Design review of a minibinder against urease subunit gamma

The target is urease subunit gamma from Yersinia frederiksenii: MQLTPREVEKLMIYTLSDVAFKRKARGLKLNYPEAVSIITVTAMEGARDGKSVEDVMKEASKVLTKDDVMDGVADLIPNVQVEAIFTDGSRLVTVHDPIK

The starting design is a minibinder of 94 residues: DNYHPSDDVSAKQLKDLFEGILRTFERTFRKSGSSEKALDAALAYVAENAHGVSQYMKNLIMRFLYTLLKMVGGKPDEFMDALRKVIAWGKANQ

The two are predicted to dock like this:
Amino acid sequence: MQLTPREVEKLMIYTLSDVAFKRKARGLKLNYPEAVSIITVTAMEGARDGKSVEDVMKEASKVLTKDDVMDGVADLIPNVQVEAIFTDGSRLVTVHDPIK
Amino acid sequence: DNYHPSDDVSAKQLKDLFEGILRTFERTFRKSGSSEKALDAALAYVAENAHGVSQYMKNLIMRFLYTLLKMVGGKPDEFMDALRKVIAWGKANQ
């Protein structure tokens, strides 16, 4: 099986998100890469679940609040861009201001 | 997002590379007690031993390793467990 760099990046993002979700479950405030990985995977999984682009963007902007992350992390993430696989094909989704 | 076919890797190449990364990290950590030294050794391993892997892909993997260790707060067991997930994925898909 051959993987493009984009496919390897997705594998890496899923690997990072598994680590981040475990730390969130322990009640730890998340750092920058943890927050980005969780937002990204939430969007990717929403698309695989058959949700619309609009619903995916909405849900990915709700998964974390400022209380879930370390001070300043929200300001470091003005948006997250995600290549997600929807039922009708692959699309680039931009989640604006995802931590409120 | 510029795709170049020469940047592709096989699941087997990824598995083999990450097995080497894991061995290098674990061995160096056992000798030094330092996750920072172990990461440096693992990064050097990628730079020197990634057979048939483009520089672009090497850089992607090295950034992942750095990010992972930072994410787990330098904890070697959590770092190595994440590497084992990548290895398991590669075994299942080769």

The site runs from the target's N-terminal loop, M1 to T4, along a largely nonpolar helical face that includes P5, V8, L11, M12, T15, L16 and V19, to a charged patch around R23, R26 and E34. The binder pairs its backbone with the loop and lays its third and fourth helices against the rest.

Every structure and binding outcome described here is computed, and none is measured. Each candidate carries mutations in the binder and is compared with the reference, meaning the best design so far.

The first candidate examines G73->E, and predicted binding is enhanced. Glycine in this binder loop has no steady partner, whereas glutamate forms a salt bridge with target R23. Binder K75 also loses its proximity to the like-charged target R26. Better charge matching is the likely explanation, and this candidate becomes the reference.

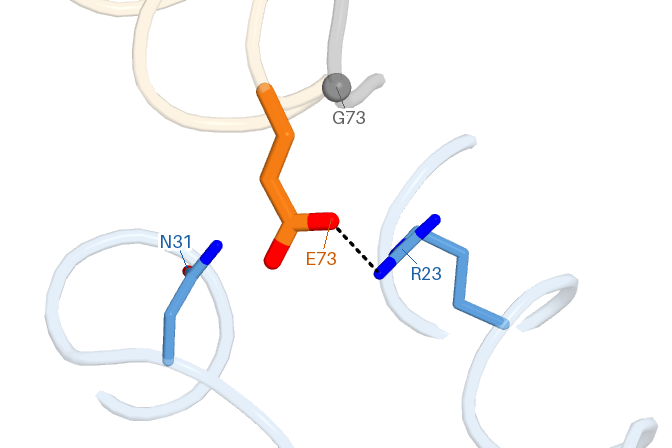
G73->E beside target R23 and N31, with the old side chain in gray, the new one in orange and target residues in blue. In every panel, a dashed line is a polar contact in that particular model; the text follows the consensus of the predictions, so the two can differ.

For D8->N + M71->F + G90->L, the computed consequence is a loss in binding. Binder N8 lies against target L3 and T4 as aspartate does, F71 keeps methionine's packing partners and adds target S37, and L90 reaches target L11. Elsewhere, binder F18 leaves target M12. The added bulk brings new contacts without a net benefit, though no single mutation can be blamed. None is kept.

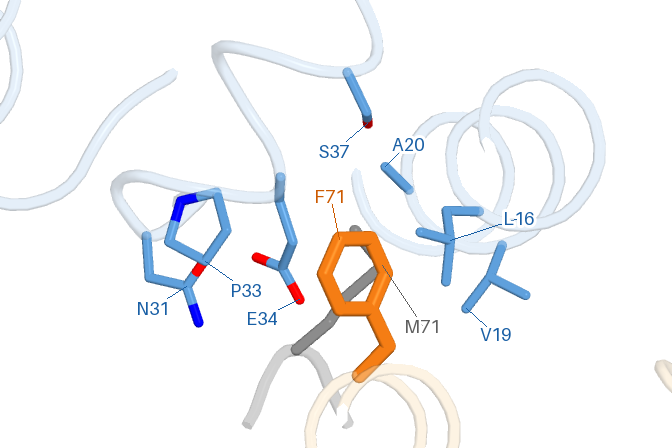
M71->F among target L16, V19, A20, N31, P33, E34 and S37.

According to the prediction, A11->R makes the binder worse at holding the target. Arginine, in the first helix, keeps the backbone hydrogen bond to target M1 and also rests against that residue, while binder W89 and N93 lose contact with it. The long side chain may displace these more useful partners, and alanine stays.

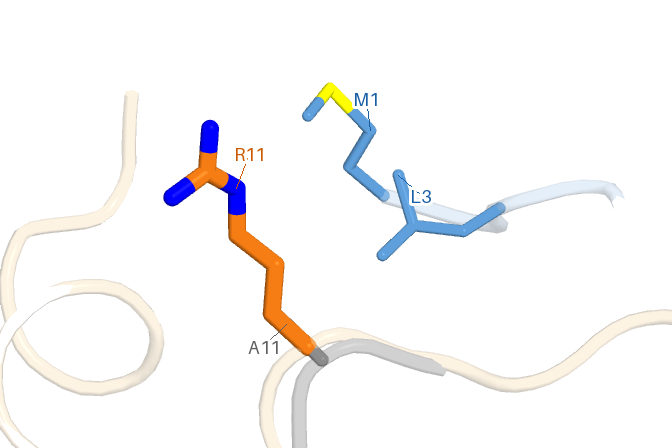
A11->R near target M1 and L3.

Carrying V9->N, the binder is expected to bind far worse than the reference. The backbone hydrogen bond from this loop position to target L3 survives, but binder F18, L60 and M71 lose their contacts with target M12, P5 and V19, respectively. A polar side chain here may unsettle how the whole binder sits. Valine is retained.

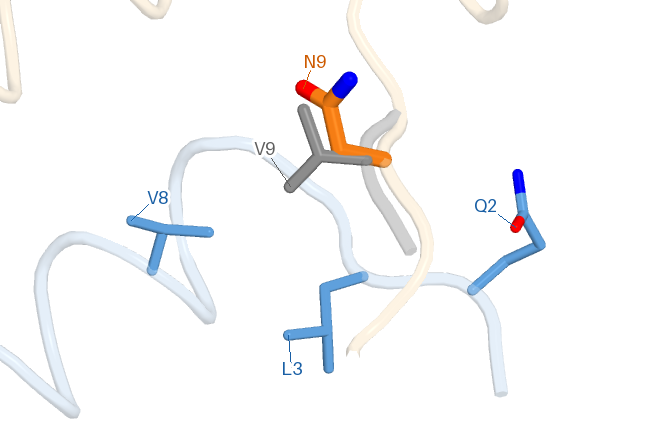
V9->N near target Q2, L3 and V8.

In the D8->I candidate, modelled recognition of the target is about unchanged. Isoleucine touches target Q2 and T4, where aspartate touches L3 and T4. Packing gained elsewhere comes with the loss of the salt bridge between binder E78 and target R23. The acid at position 8 appears dispensable, but the reference stands.

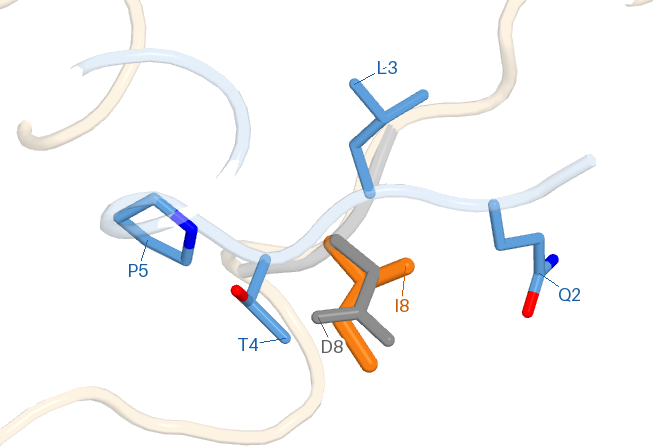
D8->I alongside target Q2, L3, T4 and P5.

Against the target, M57->I is predicted to perform slightly better than the reference. Both side chains meet target P5 and V8 from the third helix, but binder L60 now also reaches target V8, and binder M71 reaches target A20. The less flexible, branched isoleucine may seat the helix a little more snugly. It joins E73 in the new reference.

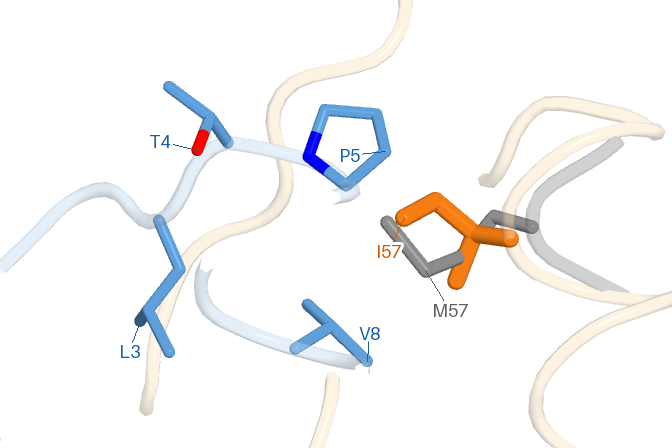
M57->I beside target L3, T4, P5 and V8.

The next candidate examines D8->S + V9->I + I57->M, and predicted binding is diminished. Binder S8 trades packing against target L3 and T4 for a hydrogen bond to target Q2, while I9 keeps the backbone pairing. Binder M57 still meets target P5 and V8, but binder M71 loses target A20 and N31. Undoing the previous mutation may contribute, although its share is not isolated here. The set is dropped.

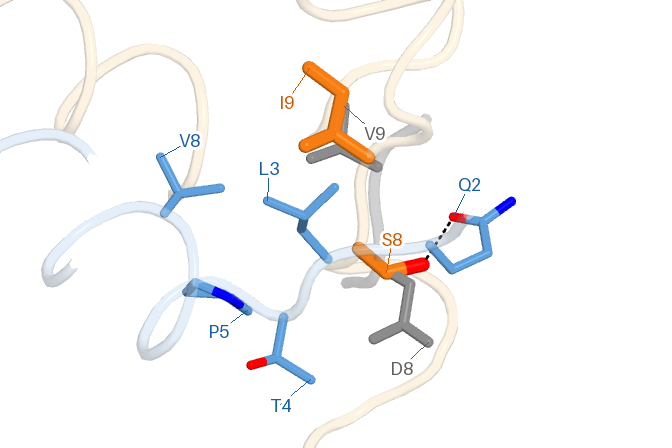
D8->S + V9->I near target Q2, L3, T4, P5 and V8.

For K70->F + E73->W + W89->A, the computed consequence is a large loss. Binder F70 makes fuller contact with target N31 and P33 than lysine does. However, W73 gives up the salt bridge to target R23 and lies against target M70, while A89 only grazes target L11, where tryptophan covers M1, L3 and L11. Losing the bridge and the broad aromatic cover could both matter, and the reference is unchanged.

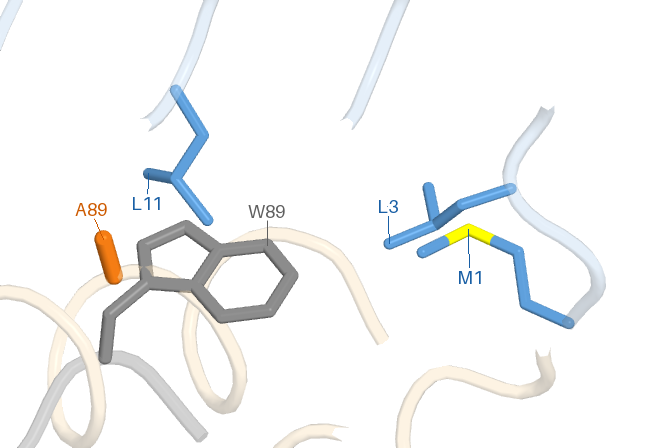
W89->A opposite target M1, L3 and L11.

According to the prediction, N93->M makes the binder no better or worse at holding the target. Either side chain, near the end of the fourth helix, rests against target M1, and no other contact changes. Extra hydrophobicity seems to offer little here, so asparagine stays.

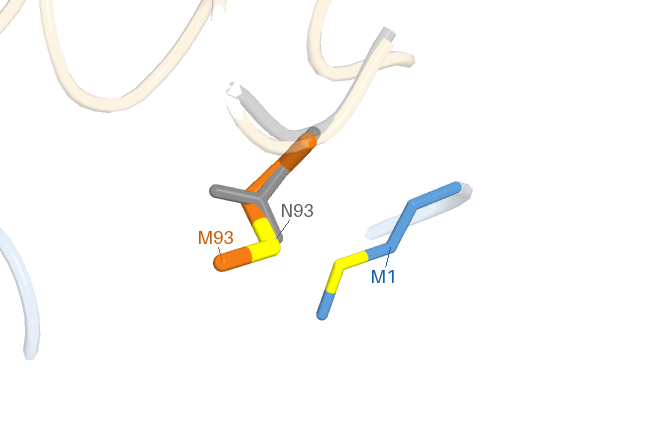
N93->M beside target M1.

Carrying E73->D + E78->R + N93->M, the binder is expected to bind worse than the reference. The shorter D73 hydrogen bonds to target N31 instead of pairing with target R23. Binder R78 gains a salt bridge to target E34, but puts positive charge beside target R23 and R26, formerly glutamate's partners. Since N93->M is neutral alone, the poorer match to these arginines is the probable cause. Nothing carries forward.

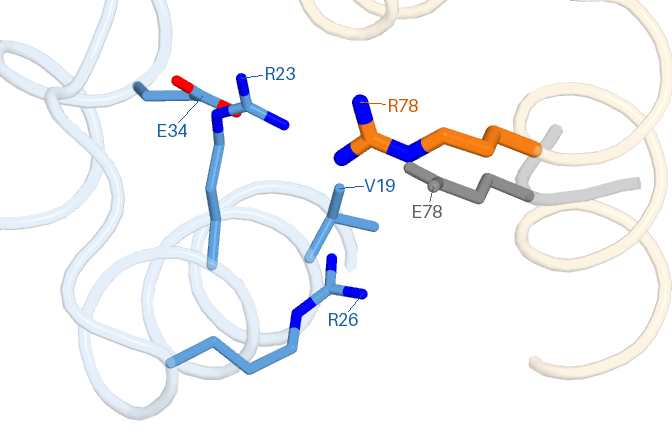
E78->R near target V19, R23, R26 and E34.

In the M71->S candidate, modelled recognition of the target is far poorer. Methionine reaches from the third helix across target L16, V19, A20, P33 and E34. Serine keeps only the contact with E34 and a backbone hydrogen bond to target N31. In this setting, the small polar side chain probably leaves the nonpolar patch uncovered without adequate compensation, and it is not adopted.

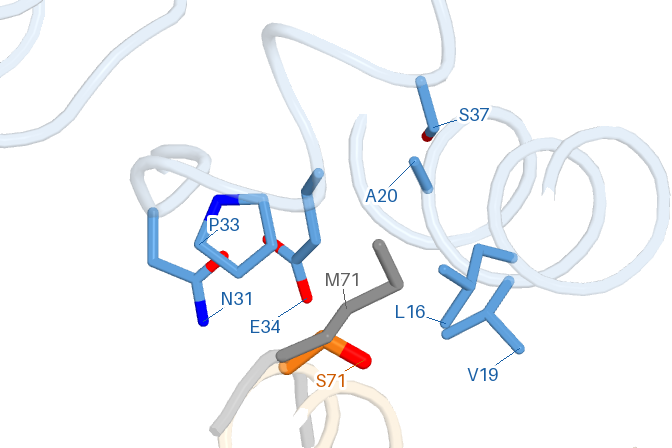
M71->S among target L16, V19, A20, N31, P33, E34 and S37.

Against the target, V9->I is predicted to perform on par with the reference, which stays in place. The backbone hydrogen bond to target L3 persists. Asparagine also keeps that bond yet fares far worse, which suggests that position 9 needs a nonpolar side chain as well as the backbone pairing.

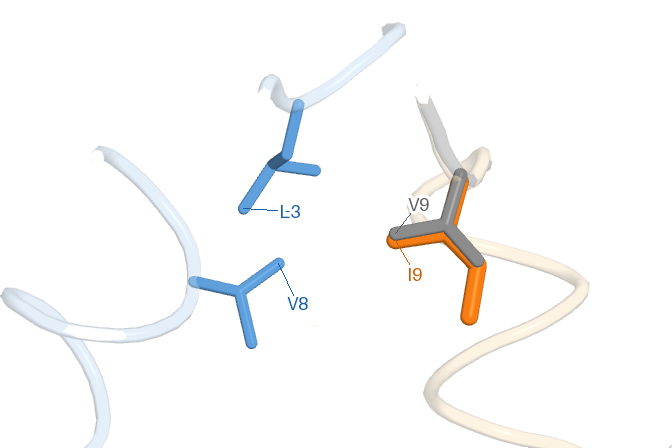
V9->I beside target L3 and V8.

Here M71->Q is examined, and predicted binding is greatly diminished. Glutamine still touches target L16, V19 and E34 and hydrogen bonds to the backbone of L16, but loses target A20, N31 and P33. Although close to methionine in length, it places an amide against a mostly nonpolar surface, where shedding water is likely costly. The reference stands.

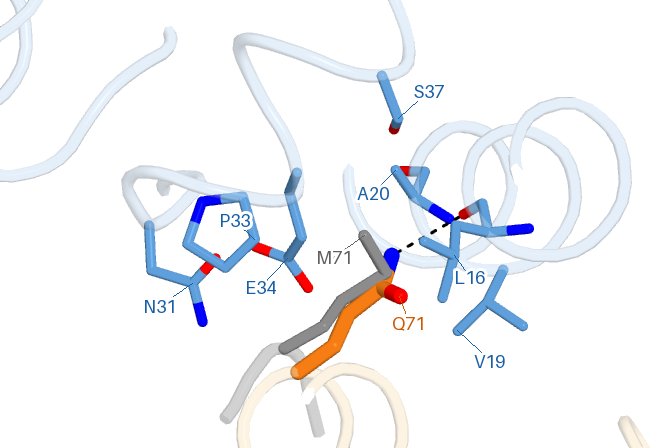
M71->Q among target L16, V19, A20, N31, P33, E34 and S37.

For Y56->T, the computed consequence is no real difference in binding. Threonine contacts target P5 from the third helix, as tyrosine does, so the aromatic ring appears unnecessary for that role. The reference keeps tyrosine.

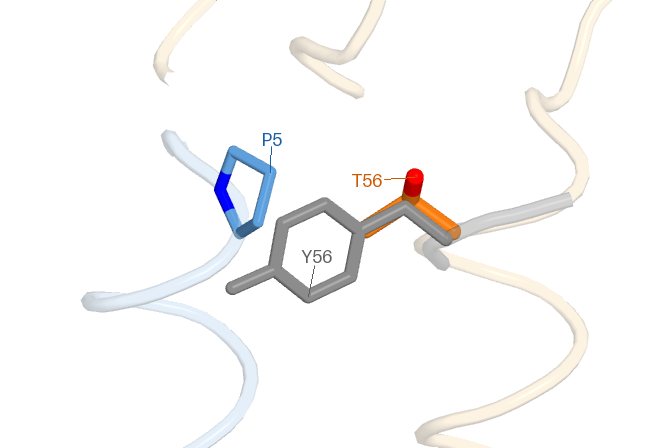
Y56->T beside target P5.

According to the prediction, D8->S + V9->I + M71->S makes the binder slightly better at holding the target. Binder S8 only brushes the target's N-terminal loop, and I9 keeps the backbone pairing. In place of methionine's packing, S71 now makes a hydrogen bond to target E34 and a backbone hydrogen bond to target R23. Binder T67 reaches target P33, V72 covers target V19, and E73 adds a salt bridge to target R26, while binder F64 and L68 leave target L16.

A shifted pose apparently supplies the compensation that M71->S lacks alone, though the contacts do not explain how the loop mutations enable it. All three mutations enter the reference together.

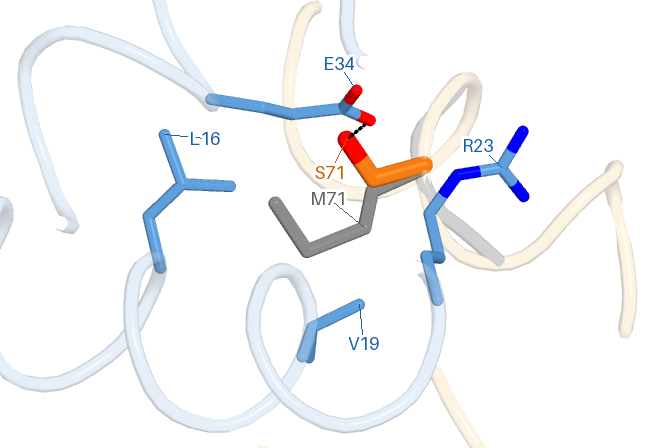
M71->S near target L16, V19, R23 and E34, with the old binder laid onto the new pose.

Carrying F64->I, the binder is expected to bind far worse than the reference. Phenylalanine spans target M12 and T15 in the middle of the site, whereas isoleucine reaches only M12. Binder L68 picks up target T15 and L16, but binder V86 loses target T15 and I57 loses target V8. The ring's reach seems hard to replace, and phenylalanine stays.

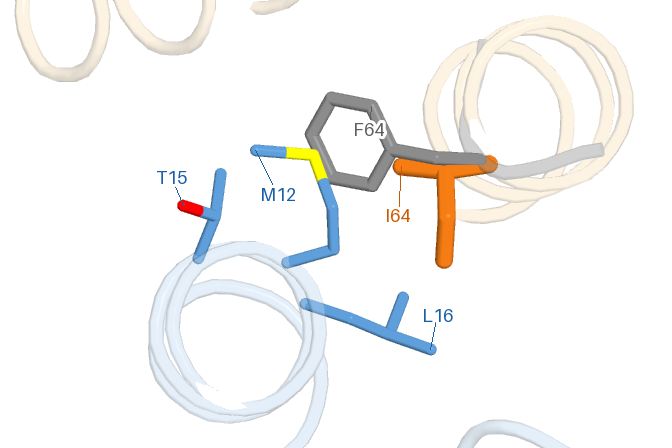
F64->I opposite target M12, T15 and L16.

The best design overall carries D8->S + V9->I + M57->I + M71->S + G73->E. Its interface is modelled with confidence, and it is predicted to bind far better than the starting design.

Its sequence is: DNYHPSDSISAKQLKDLFEGILRTFERTFRKSGSSEKALDAALAYVAENAHGVSQYIKNLIMRFLYTLLKSVEGKPDEFMDALRKVIAWGKANQ

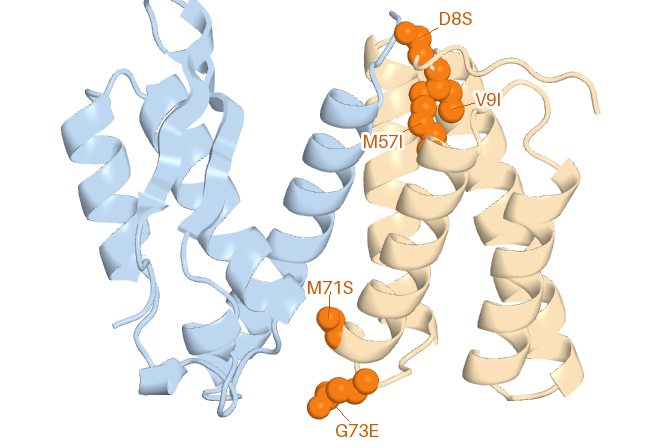
The whole final complex, with the target in pale blue, the binder in pale orange and the side chains that differ from the start as orange spheres.

The predictions favor a binder that pairs its backbone at positions 9 and 11 with target L3 and M1, with valine or isoleucine at 9 and alanine rather than arginine at 11. Along the nonpolar face, they favor phenylalanine at 64 over target M12 and T15 and, slightly, isoleucine at 57 against target P5 and V8. Binder W89 over target M1, L3 and L11 looks worth keeping, although it is changed only in combination. Binder positions 8, 56 and 93 tolerate the single substitutions tried.

At the charged end, the predictions favor glutamate at binder position 73, and probably an acid over a base at 78, near target R23 and R26. Binder position 71 depends on context: methionine suits the nonpolar patch, while serine is favored only alongside S8 and I9, where its neighbors take over some of the packing. The changes to avoid are a polar amide at 9 or 71, loss of the ring at 64, serine at 71 on its own and, most likely, added positive charge facing the target's arginines.